# Teaching a nanobody to hold a cupin: one replacement at a time

The target is a cupin type-2 domain-containing protein; the sequence shown may be one domain of it. Cupins are small proteins built around a beta barrel. The binder is a nanobody, a single antibody domain that reaches its target mostly through three loops, CDR1 to CDR3. Structures and outcomes alike are computed here, not measured, so every ranking is a prediction.

Target sequence: MDQNPVERVTLASLDLGDAARFSAVDVRRITIAPSIHPGAHWHDGPVFGVVESGSVHFRVGDQDEVILRSGDTFFEPGNATITRFDATNEGVTFLAWFPHPTGADPELTMGEFPPQDSTTPTAPRAR

Starting nanobody: QVQLQESGGGLVQAGGSLRLSCAASGTDFSRLILGWYRQAPGKERELVAGINTRGRTGYADSVKSRFTISRDNAKNTVYLQMNSLKPEDTAVYYCAAMFPEGLFDFYWGQGTQVTVSS

The predicted pose of the binder on its target:
């Protein structure tokens, strides 16, 4: 059976808000070993990804959990708790795009958003 | 190779406090994302707290407001101050470290036992 020479399917349309500003993108291939369950975490910017192989339990905040498999795309909002990113017994390999402002490298924080930064003043007050 | 050694565990009565320390070696400590995990008998290892390379912190809901993670880059050490301890906090506590580029590829310490008696 002949196929259309170009087939297009929209997998996601994502609203990043009017304030989103990005001048760089880091692209990573990440493999998480089978049954690794890292716990809640959050990113300081958005993360876009696609699963290449294996599978992962995925949940943002209190939304319904899904299982992502090869070919499935996913989106992690910045400044939101990713409550589950647990590799199944298959492990998972995925590509991830980390857009960010130049000079503000993307970073992950373990635990729930919002952060509770510990500050122990030992010196100056306001000038 | 990153090496992690925990200390400060022990036996404490409910309502008491302990401070755990974890000394790191074998790399530039300032590049590490650090955390504490715990594992009670028969349970899965679970995240307790994390601190990133810029000092931003996060906590599991069950320990929020009672535990404080901190880091001292000059001493290559991450701390967990545990206050208002409960018997449910009894577990082996593990220090964990990863590089930002090695997402969830943790280095682990040997663990230190914390036992909270009623």
């Amino acid at each position: 059976m002949d196929q259309n020479p170009v087939e297009r399917v929209t997998l996601a349309s994502l609203d990043l808000g009017d304030a989103a500003r990005f001048s760089a993108v880091d692209v990573r291939r990440i493999t998480i070993a089978p049954s690794i369950h890292p716990g809640a975490h959050w990113h300081d910017g958005p993360v876009f990804g696609v699963v290449e192989s294996g599978s992962v339990h995925f949940r943002v905040g209190d939304q319904d959990e899904v299982i992502l498999r090869s070919g499935d795309t996913f989106f992690e909002p910045g400044n939101a708790t990713i409550t589950r990113f647990d590799a199944t017994n298959e492990g998972v390999t995925f590509l991830a795009w980390f857009p960010h402002p130049t000079g503000a490298d993307p970073e992950l924080t373990m635990g729930e958003f919002p952060p509770q930064d510990s500050t122990t003043p030992t010196a100056p007050r306001a000038r | 190779q990153v090496q992690l050694q925990e200390s400060g565990g022990g036996l404490v009565q409910a309502g008491g406090s302990l401070r755990l320390s974890c000394a790191a070696s074998g790399t530039d400590f300032s590049r590490l994302i650090l955390g504490w995990y715990r594992q009670a008998p028969g349970k899965e290892r679970e995240l307790v707290a994390g601190i990133n390379t810029r000092g931003r912190t996060g906590y599991a809901d069950s320990v929020k407001s009672r535990f404080t993670i901190s880091r001292d880059n000059a001493k290559n050490t991450v701390y967990l101050q545990m206050n208002s301890l409960k018997p449910e906090d009894t577990a082996v506590y593990y220090c964990a470290a990863m590089f930002p580029e090695g997402l969830f590829d943790f280095y682990w310490g040997q663990g230190t036992q914390v036992t909270v008696s009623s």

Residues are numbered sequentially along each chain. The target site mixes two characters. Strand residues I30 and I32, with L108 and M110 from a nearby loop, offer greasy surface. Around them lie acidic D44, D105, E107 and E112, aromatic W42, and the loop residues P115 and Q116. Each variant below is made on the baseline, the best design so far, which at first is the starting nanobody.

## R to K at position 54, G to T at position 58

Both positions lie in CDR2. Can lysine stand in for arginine while threonine replaces a neighboring glycine? The variant ranks far lower, and the baseline stays. Baseline R54 forms salt bridges with target D44 and E107 and bonds to the backbone of D105; G58 only brushes the loop from T109 to E112. The variant has no reliably predicted pose, so its contacts cannot be read. Threonine's added bulk may crowd a tight spot, but the pair is not separated.

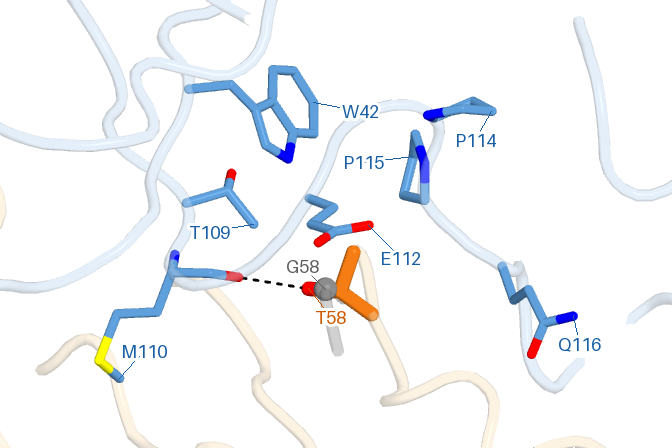
Close-up of G to T at position 58 near target W42, T109, M110 and E112, with the old side chain gray, the new one orange and the target's residues blue. Throughout, dashed lines are the polar contacts of just the one model drawn; the discussion ignores those that don't recur across predictions.

## P to S at position 100, F to P at position 104

What if CDR3 trades a proline for serine and a phenylalanine for proline? Computed binding goes down sharply, and neither replacement is kept. Baseline P100 only grazes target R28, whereas F104 packs against I32, P38, H41, L108 and M110. The model cannot place the variant dependably. Losing F104's large aromatic ring is a plausible cause, though P100S changes too.

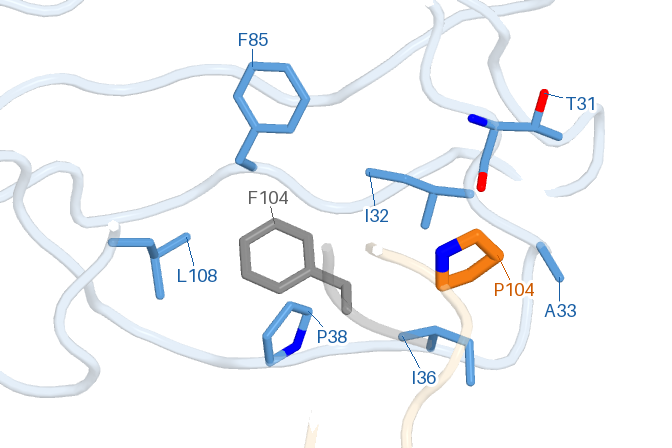
Close-up of F to P at position 104, with target I32, P38, F85 and L108.

## N to R at position 52, Y to F at position 59, F to I at position 104

Two CDR2 replacements join one in CDR3: does a new positive charge at 52 pay its way? The trio is inferior by the score and is dropped. R52 does gain a salt bridge with target D105, and F59 keeps Y59's contacts with E112 and Q116. But I104 leaves P38, H41, L108 and M110 for I30, T31 and I32, the pose shifts, and R54 loses its D44 salt bridge. Isoleucine's smaller side chain may fill the site less well, though the three are not separated.

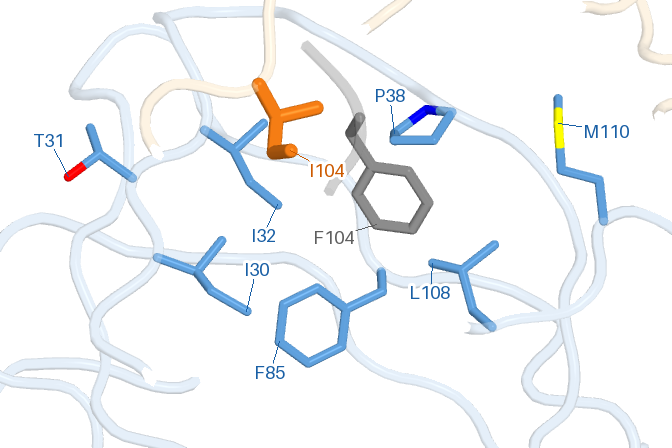
Close-up of F to I at position 104, with target I30, T31, P38, L108 and M110.

## R to H at position 56, G to A at position 58

Would a smaller ring at 56 and one extra methyl at 58, both in CDR2, suit the target? They are expected to hurt, and the baseline is unchanged. R56 packs on target W42 and P115; H56 merely nears T109. A58 gains contact with M110, but the pose shifts, Y37 loses its bond to the P38 backbone, and R54 loses its salt bridge with E107. The lost contacts fit the lower rank without showing which replacement matters more.

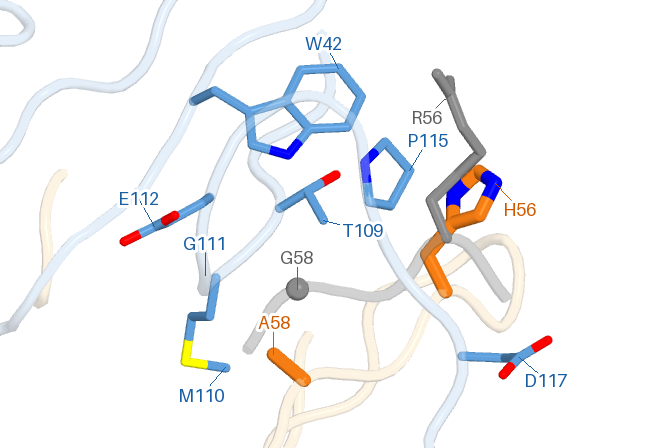
Close-up of R to H at position 56 and G to A at position 58, with target W42, M110, E112 and P115.

## I to T at position 33, R to K at position 54, R to Y at position 56

CDR1 gains a polar residue here while CDR2 changes two arginines. Is the exchange worthwhile? The variant ranks lower and is set aside. T33 swaps I33's packing on target E107 for a bond to the L108 backbone, and Y56 still packs on W42 and P115. K54, however, only nears E107, without R54's salt bridges or its bond to D105. Lysine keeps the positive charge but not those contacts, which may contribute to the decline.

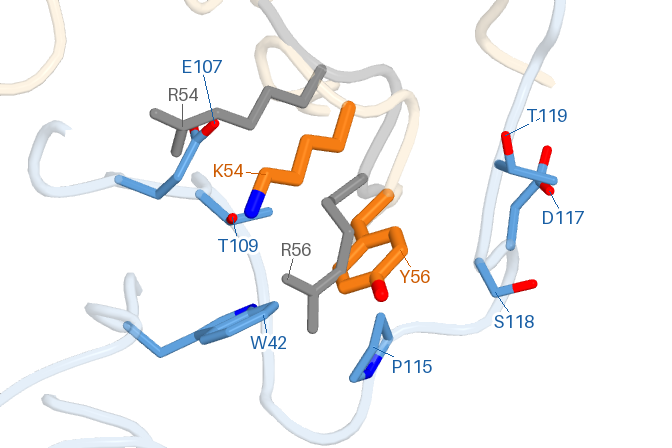
Close-up of R to Y at position 56 and R to K at position 54, with target W42, E107, T109 and P115.

## G to P at position 50

How much freedom does the start of CDR2 have? By the prediction, little for proline: this single replacement ranks far lower, and G50 remains. Glycine here only skims target M110, so no side-chain contact is at stake. The variant yields no dependable pose. Proline's rigid ring and lack of a backbone NH may disturb the loop.

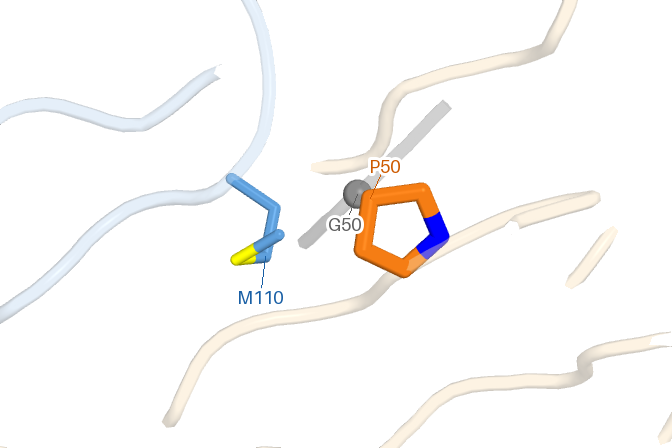
Close-up of G to P at position 50 beside target M110.

## I to V at position 33

Does trimming one carbon from this CDR1 side chain matter? Computed binding is essentially unchanged, and the baseline keeps isoleucine. I33 packs on target E107, while V33 sits lightly near L108. N52 gains packing on T109 as T57 loses its side-chain bond to the Q116 backbone. Valine is still hydrophobic, which may be why the swap is tolerated.

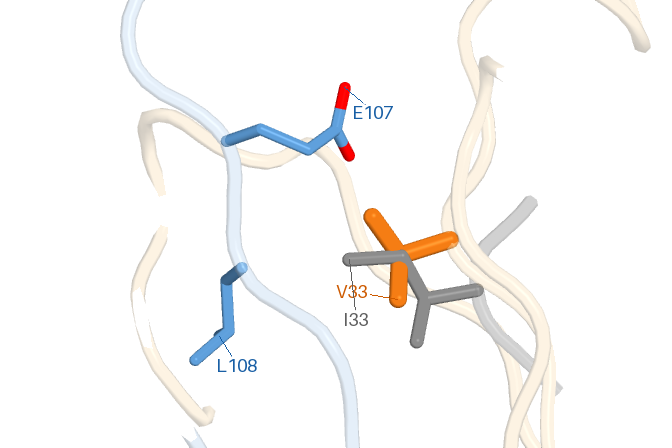
Close-up of I to V at position 33, with target E107 and L108.

## T to N at position 57, L to F at position 103

What follows from a longer polar side chain in CDR2 and an aromatic one in CDR3? The pair is superior by the score, and both replacements join the baseline. N57 keeps the side-chain bond to the Q116 backbone, while its own backbone now bonds to D117. F103 retains L103's packing on I30 and L108 and adds I32, F85 and F94. A larger ring on a greasy patch is a reasonable explanation, but the credit cannot be divided. F104 meanwhile gives up I32 and M110.

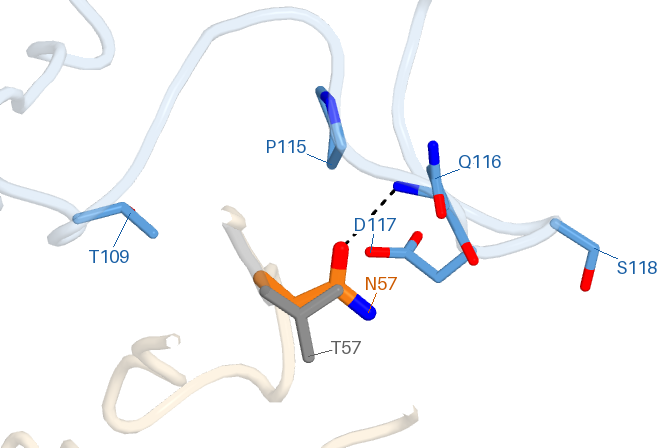
Close-up of T to N at position 57, with target T109, P115, Q116 and D117.

## G to W at position 50, G to E at position 55, N to H at position 57

Could CDR2 simply reach for more surface? On the new baseline, this trio ranks far lower and is rejected. W50 picks up target T109, M110, G111 and P115, and H57 still bonds to Q116. E55 finds no steady partner. The pose shifts, costing N52 its bond to T109 and Y59 its backbone pairing with E112. Tryptophan's bulk may force that movement, so added contact at 50 need not mean a better fit.

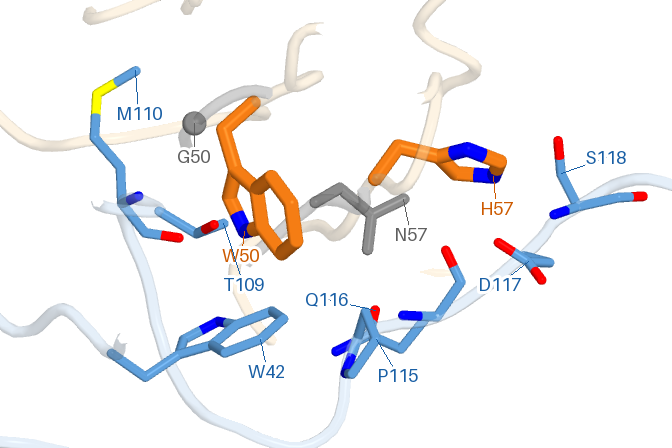
Close-up of N to H at position 57 and G to W at position 50, with target W42, M110, P115 and Q116.

## N to T at position 52, T to K at position 53, F to I at position 104

Does a lysine in CDR2 suit this acidic neighborhood when 52 and 104 change as well? Computed binding drops a long way, and the baseline holds. K53 forms a salt bridge with target D105 but gives up T53's contacts with E107. T52 still touches E107 and T109. I104 only nears I30 and T31, losing F104's packing on P38, H41 and L108. That lost aromatic contact may outweigh the new charge pair, though the replacements are not isolated.

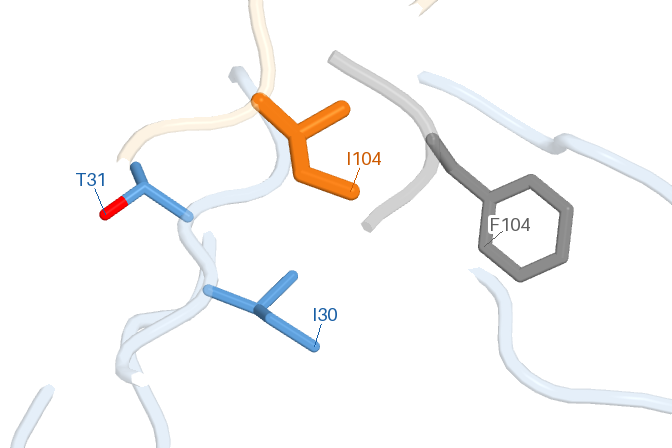
Close-up of F to I at position 104, with the old binder laid onto the new pose and target I30 and T31 drawn.

## N to L at position 52

Can a greasy side chain of similar size replace this CDR2 asparagine? Alone, it is expected to hurt badly, and N52 stays. The asparagine packs on target E107 and hydrogen-bonds to T109. No trustworthy pose emerges for L52. Leucine's side chain cannot form hydrogen bonds, a likely part of the problem.

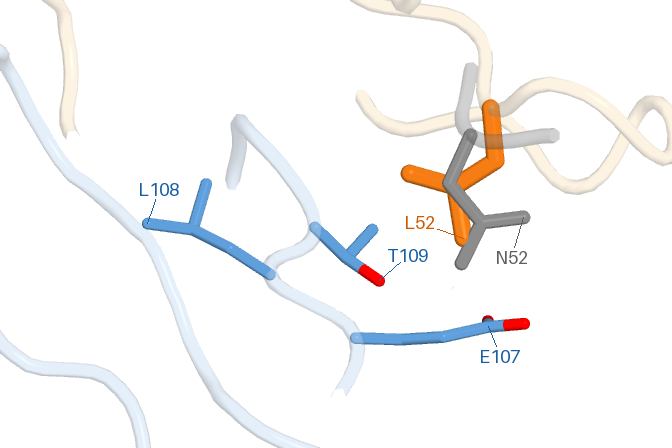
Close-up of N to L at position 52, with target E107, L108 and T109.

## I to Y at position 33, R to F at position 54, F to R at position 103

What if aromatic residues enter CDR1 and CDR2 while CDR3 takes a charge? The variant ranks lower, and none of the three is adopted. Y33 gains bonds to the backbones of target P106 and L108. F54 packs on E107 but loses R54's salt bridges, and R103 leaves F103's whole hydrophobic patch for a light approach to T31. Charge removed from an acidic area and placed by a greasy one is a plausible mismatch.

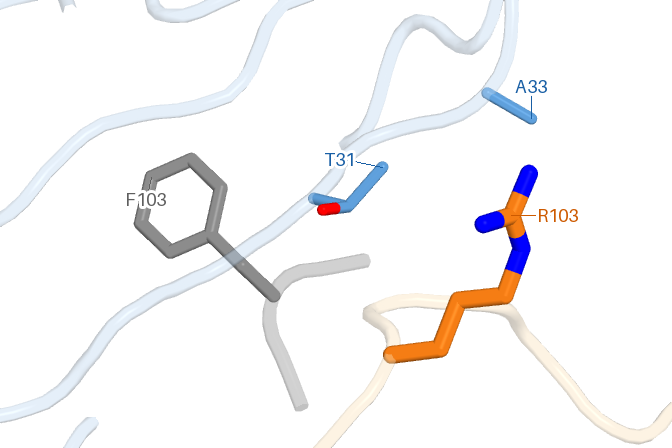
Close-up of F to R at position 103, with the old binder laid onto the new pose and target T31 and A33 drawn.

## G to R at position 50, N to R at position 57, G to A at position 58

Are two more arginines in CDR2 useful against so many acids? Computed binding goes down steeply, and the baseline is retained. N57 had bonded to target Q116 and D117, while G50 and G58 made only light approaches. The variant has no settled pose. Bulk at the glycine positions may be hard to fit, but these replacements arrive together.

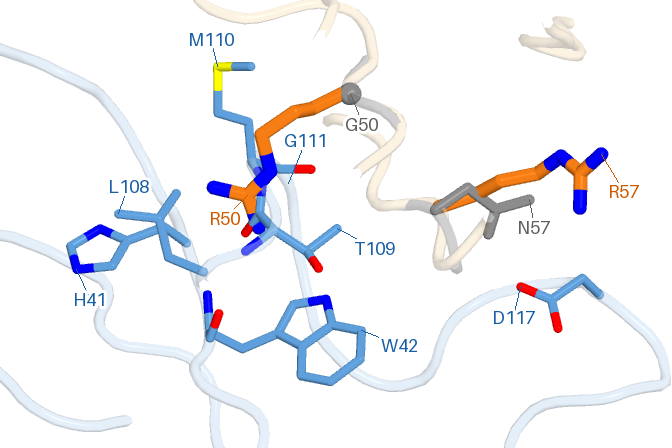
Close-up of N to R at position 57 and G to R at position 50, with the variant laid onto the earlier design's pose and target W42, M110 and D117 among the residues drawn.

## F to Y at position 106

Is one added hydroxyl in CDR3 an advantage? The variant is inferior by the score, so F106 stays. Y106 still packs on target M110 and even gains a bond to the P38 backbone. The contacts therefore do not explain the decline.

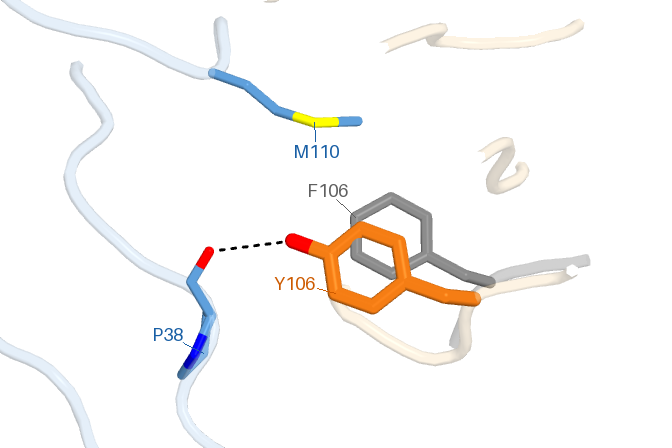
Close-up of F to Y at position 106, with target P38 and M110.

## G to P at position 58

And proline at the other CDR2 glycine? It ranks far lower, leaving G58 in place. The glycine lies close to target W42 and the stretch from T109 to E112 without firm contacts. The variant cannot be posed reliably. As a rigid residue without a backbone NH, proline may be poorly suited to this loop.

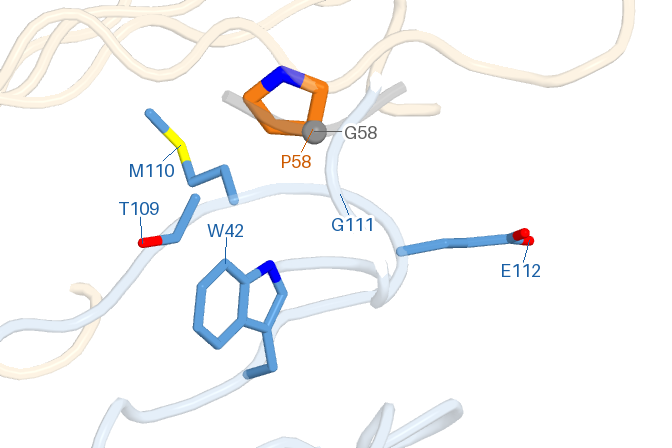
Close-up of G to P at position 58, with target W42, T109, M110 and E112.

## I to N at position 33, N to R at position 57

Can a polar CDR1 residue and a charged CDR2 residue find partners together? They do, yet the pair is expected to hurt greatly and is discarded. N33 bonds to target E107 and to the L108 backbone; R57 forms a salt bridge with D117. F103 loses F85. That small loss hardly accounts for so large a drop, and the contacts leave it unexplained.

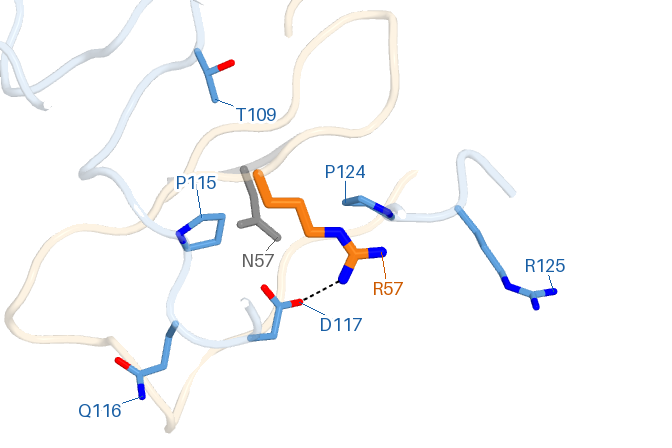
Close-up of N to R at position 57, with target P115, Q116 and D117.

## R to Q at position 56

Does this CDR2 position need its charge? Computed binding goes up without it, and Q56 enters the baseline. Both side chains pack on target W42. The pose shifts: I33 moves from E107 to L108, R54 adds packing on E107, and N57 adds P115, while Y37 leaves M110. Glutamine is polar but uncharged, and apparently sufficient beside W42; why it ranks higher is not clear from the contacts.

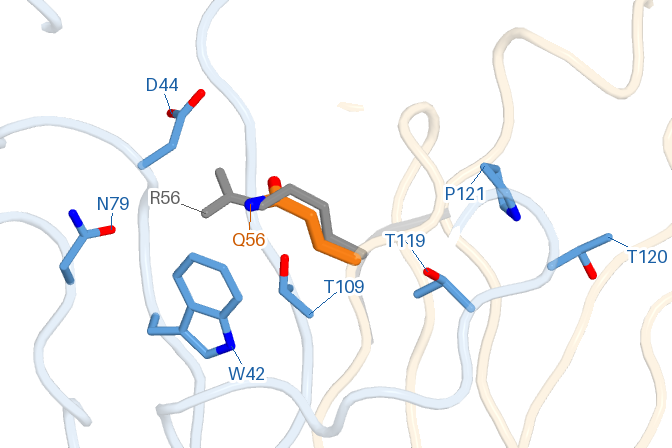
Close-up of R to Q at position 56, with target W42, D44 and T109.

## G to A at position 35, P to L at position 100, G to N at position 102

What do a small CDR1 side chain and two CDR3 replacements add? The trio ranks higher, and all three are carried forward. A35 now packs on target M110. L100 packs on D105 and E107, and its backbone bonds to R28, which N102 merely approaches. R31 gains a salt bridge with D105, although F103 gives up I30 and I32. The extra nonpolar surface at 35 and 100 may help, but no variant separates the three.

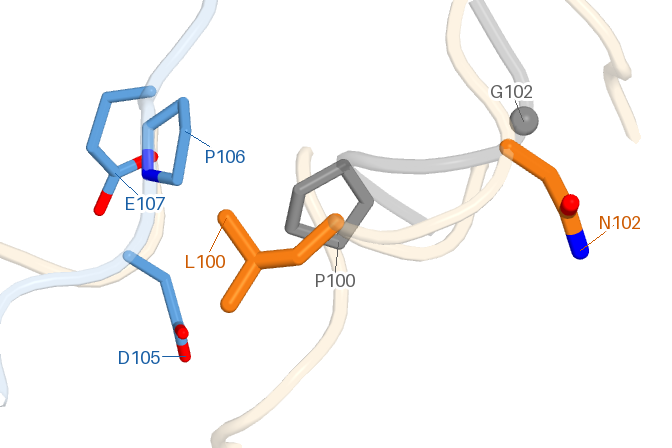
Close-up of P to L at position 100 and G to N at position 102, with target D105, P106 and E107.

## The best design

The last baseline is the overall best, and it ranks far above the starting nanobody. It carries A35, Q56, N57, L100, N102 and F103.

Final nanobody: QVQLQESGGGLVQAGGSLRLSCAASGTDFSRLILAWYRQAPGKERELVAGINTRGQNGYADSVKSRFTISRDNAKNTVYLQMNSLKPEDTAVYYCAAMFLENFFDFYWGQGTQVTVSS

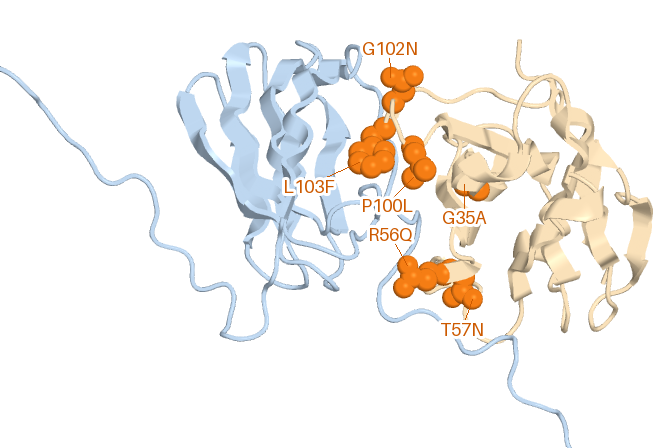
The whole final complex, with the target pale blue, the binder pale orange and the side chains that differ from the start shown as orange spheres.

## What this target wants from a binder

The predictions favor a CDR3 that brings aromatic side chains to the greasy surface. F104 packs on target I32, P38, H41 and L108, and every variant replacing it ranks lower, always with other changes. F103 arrives in a favorable pair, and arginine there appears in a lower-ranked trio. F106 is best left without a hydroxyl. L100 looks useful, though it shares its credit.

CDR2 should answer the acids precisely. R54 reaches D44, D105 and E107; lysine and phenylalanine there appear only in lower-ranked combinations. N52 serves E107 and T109, and leucine alone is strongly disfavored. T53 also holds E107. Position 57 suits a polar, uncharged asparagine, with both arginine combinations ranking far lower. At 56, uncharged glutamine beside W42 is preferred to arginine.

In CDR1, position 33 favors a hydrophobic side chain: valine matches isoleucine, while threonine, asparagine and tyrosine occur only in weaker-ranked combinations. Alanine at 35 is promising but not isolated.

Above all, avoid proline at G50 and G58, and be wary of any bulk there. Nor should a new salt bridge be trusted by itself: several variants gain one and still rank lower. Whether the final nanobody truly binds remains unknown until it is tested.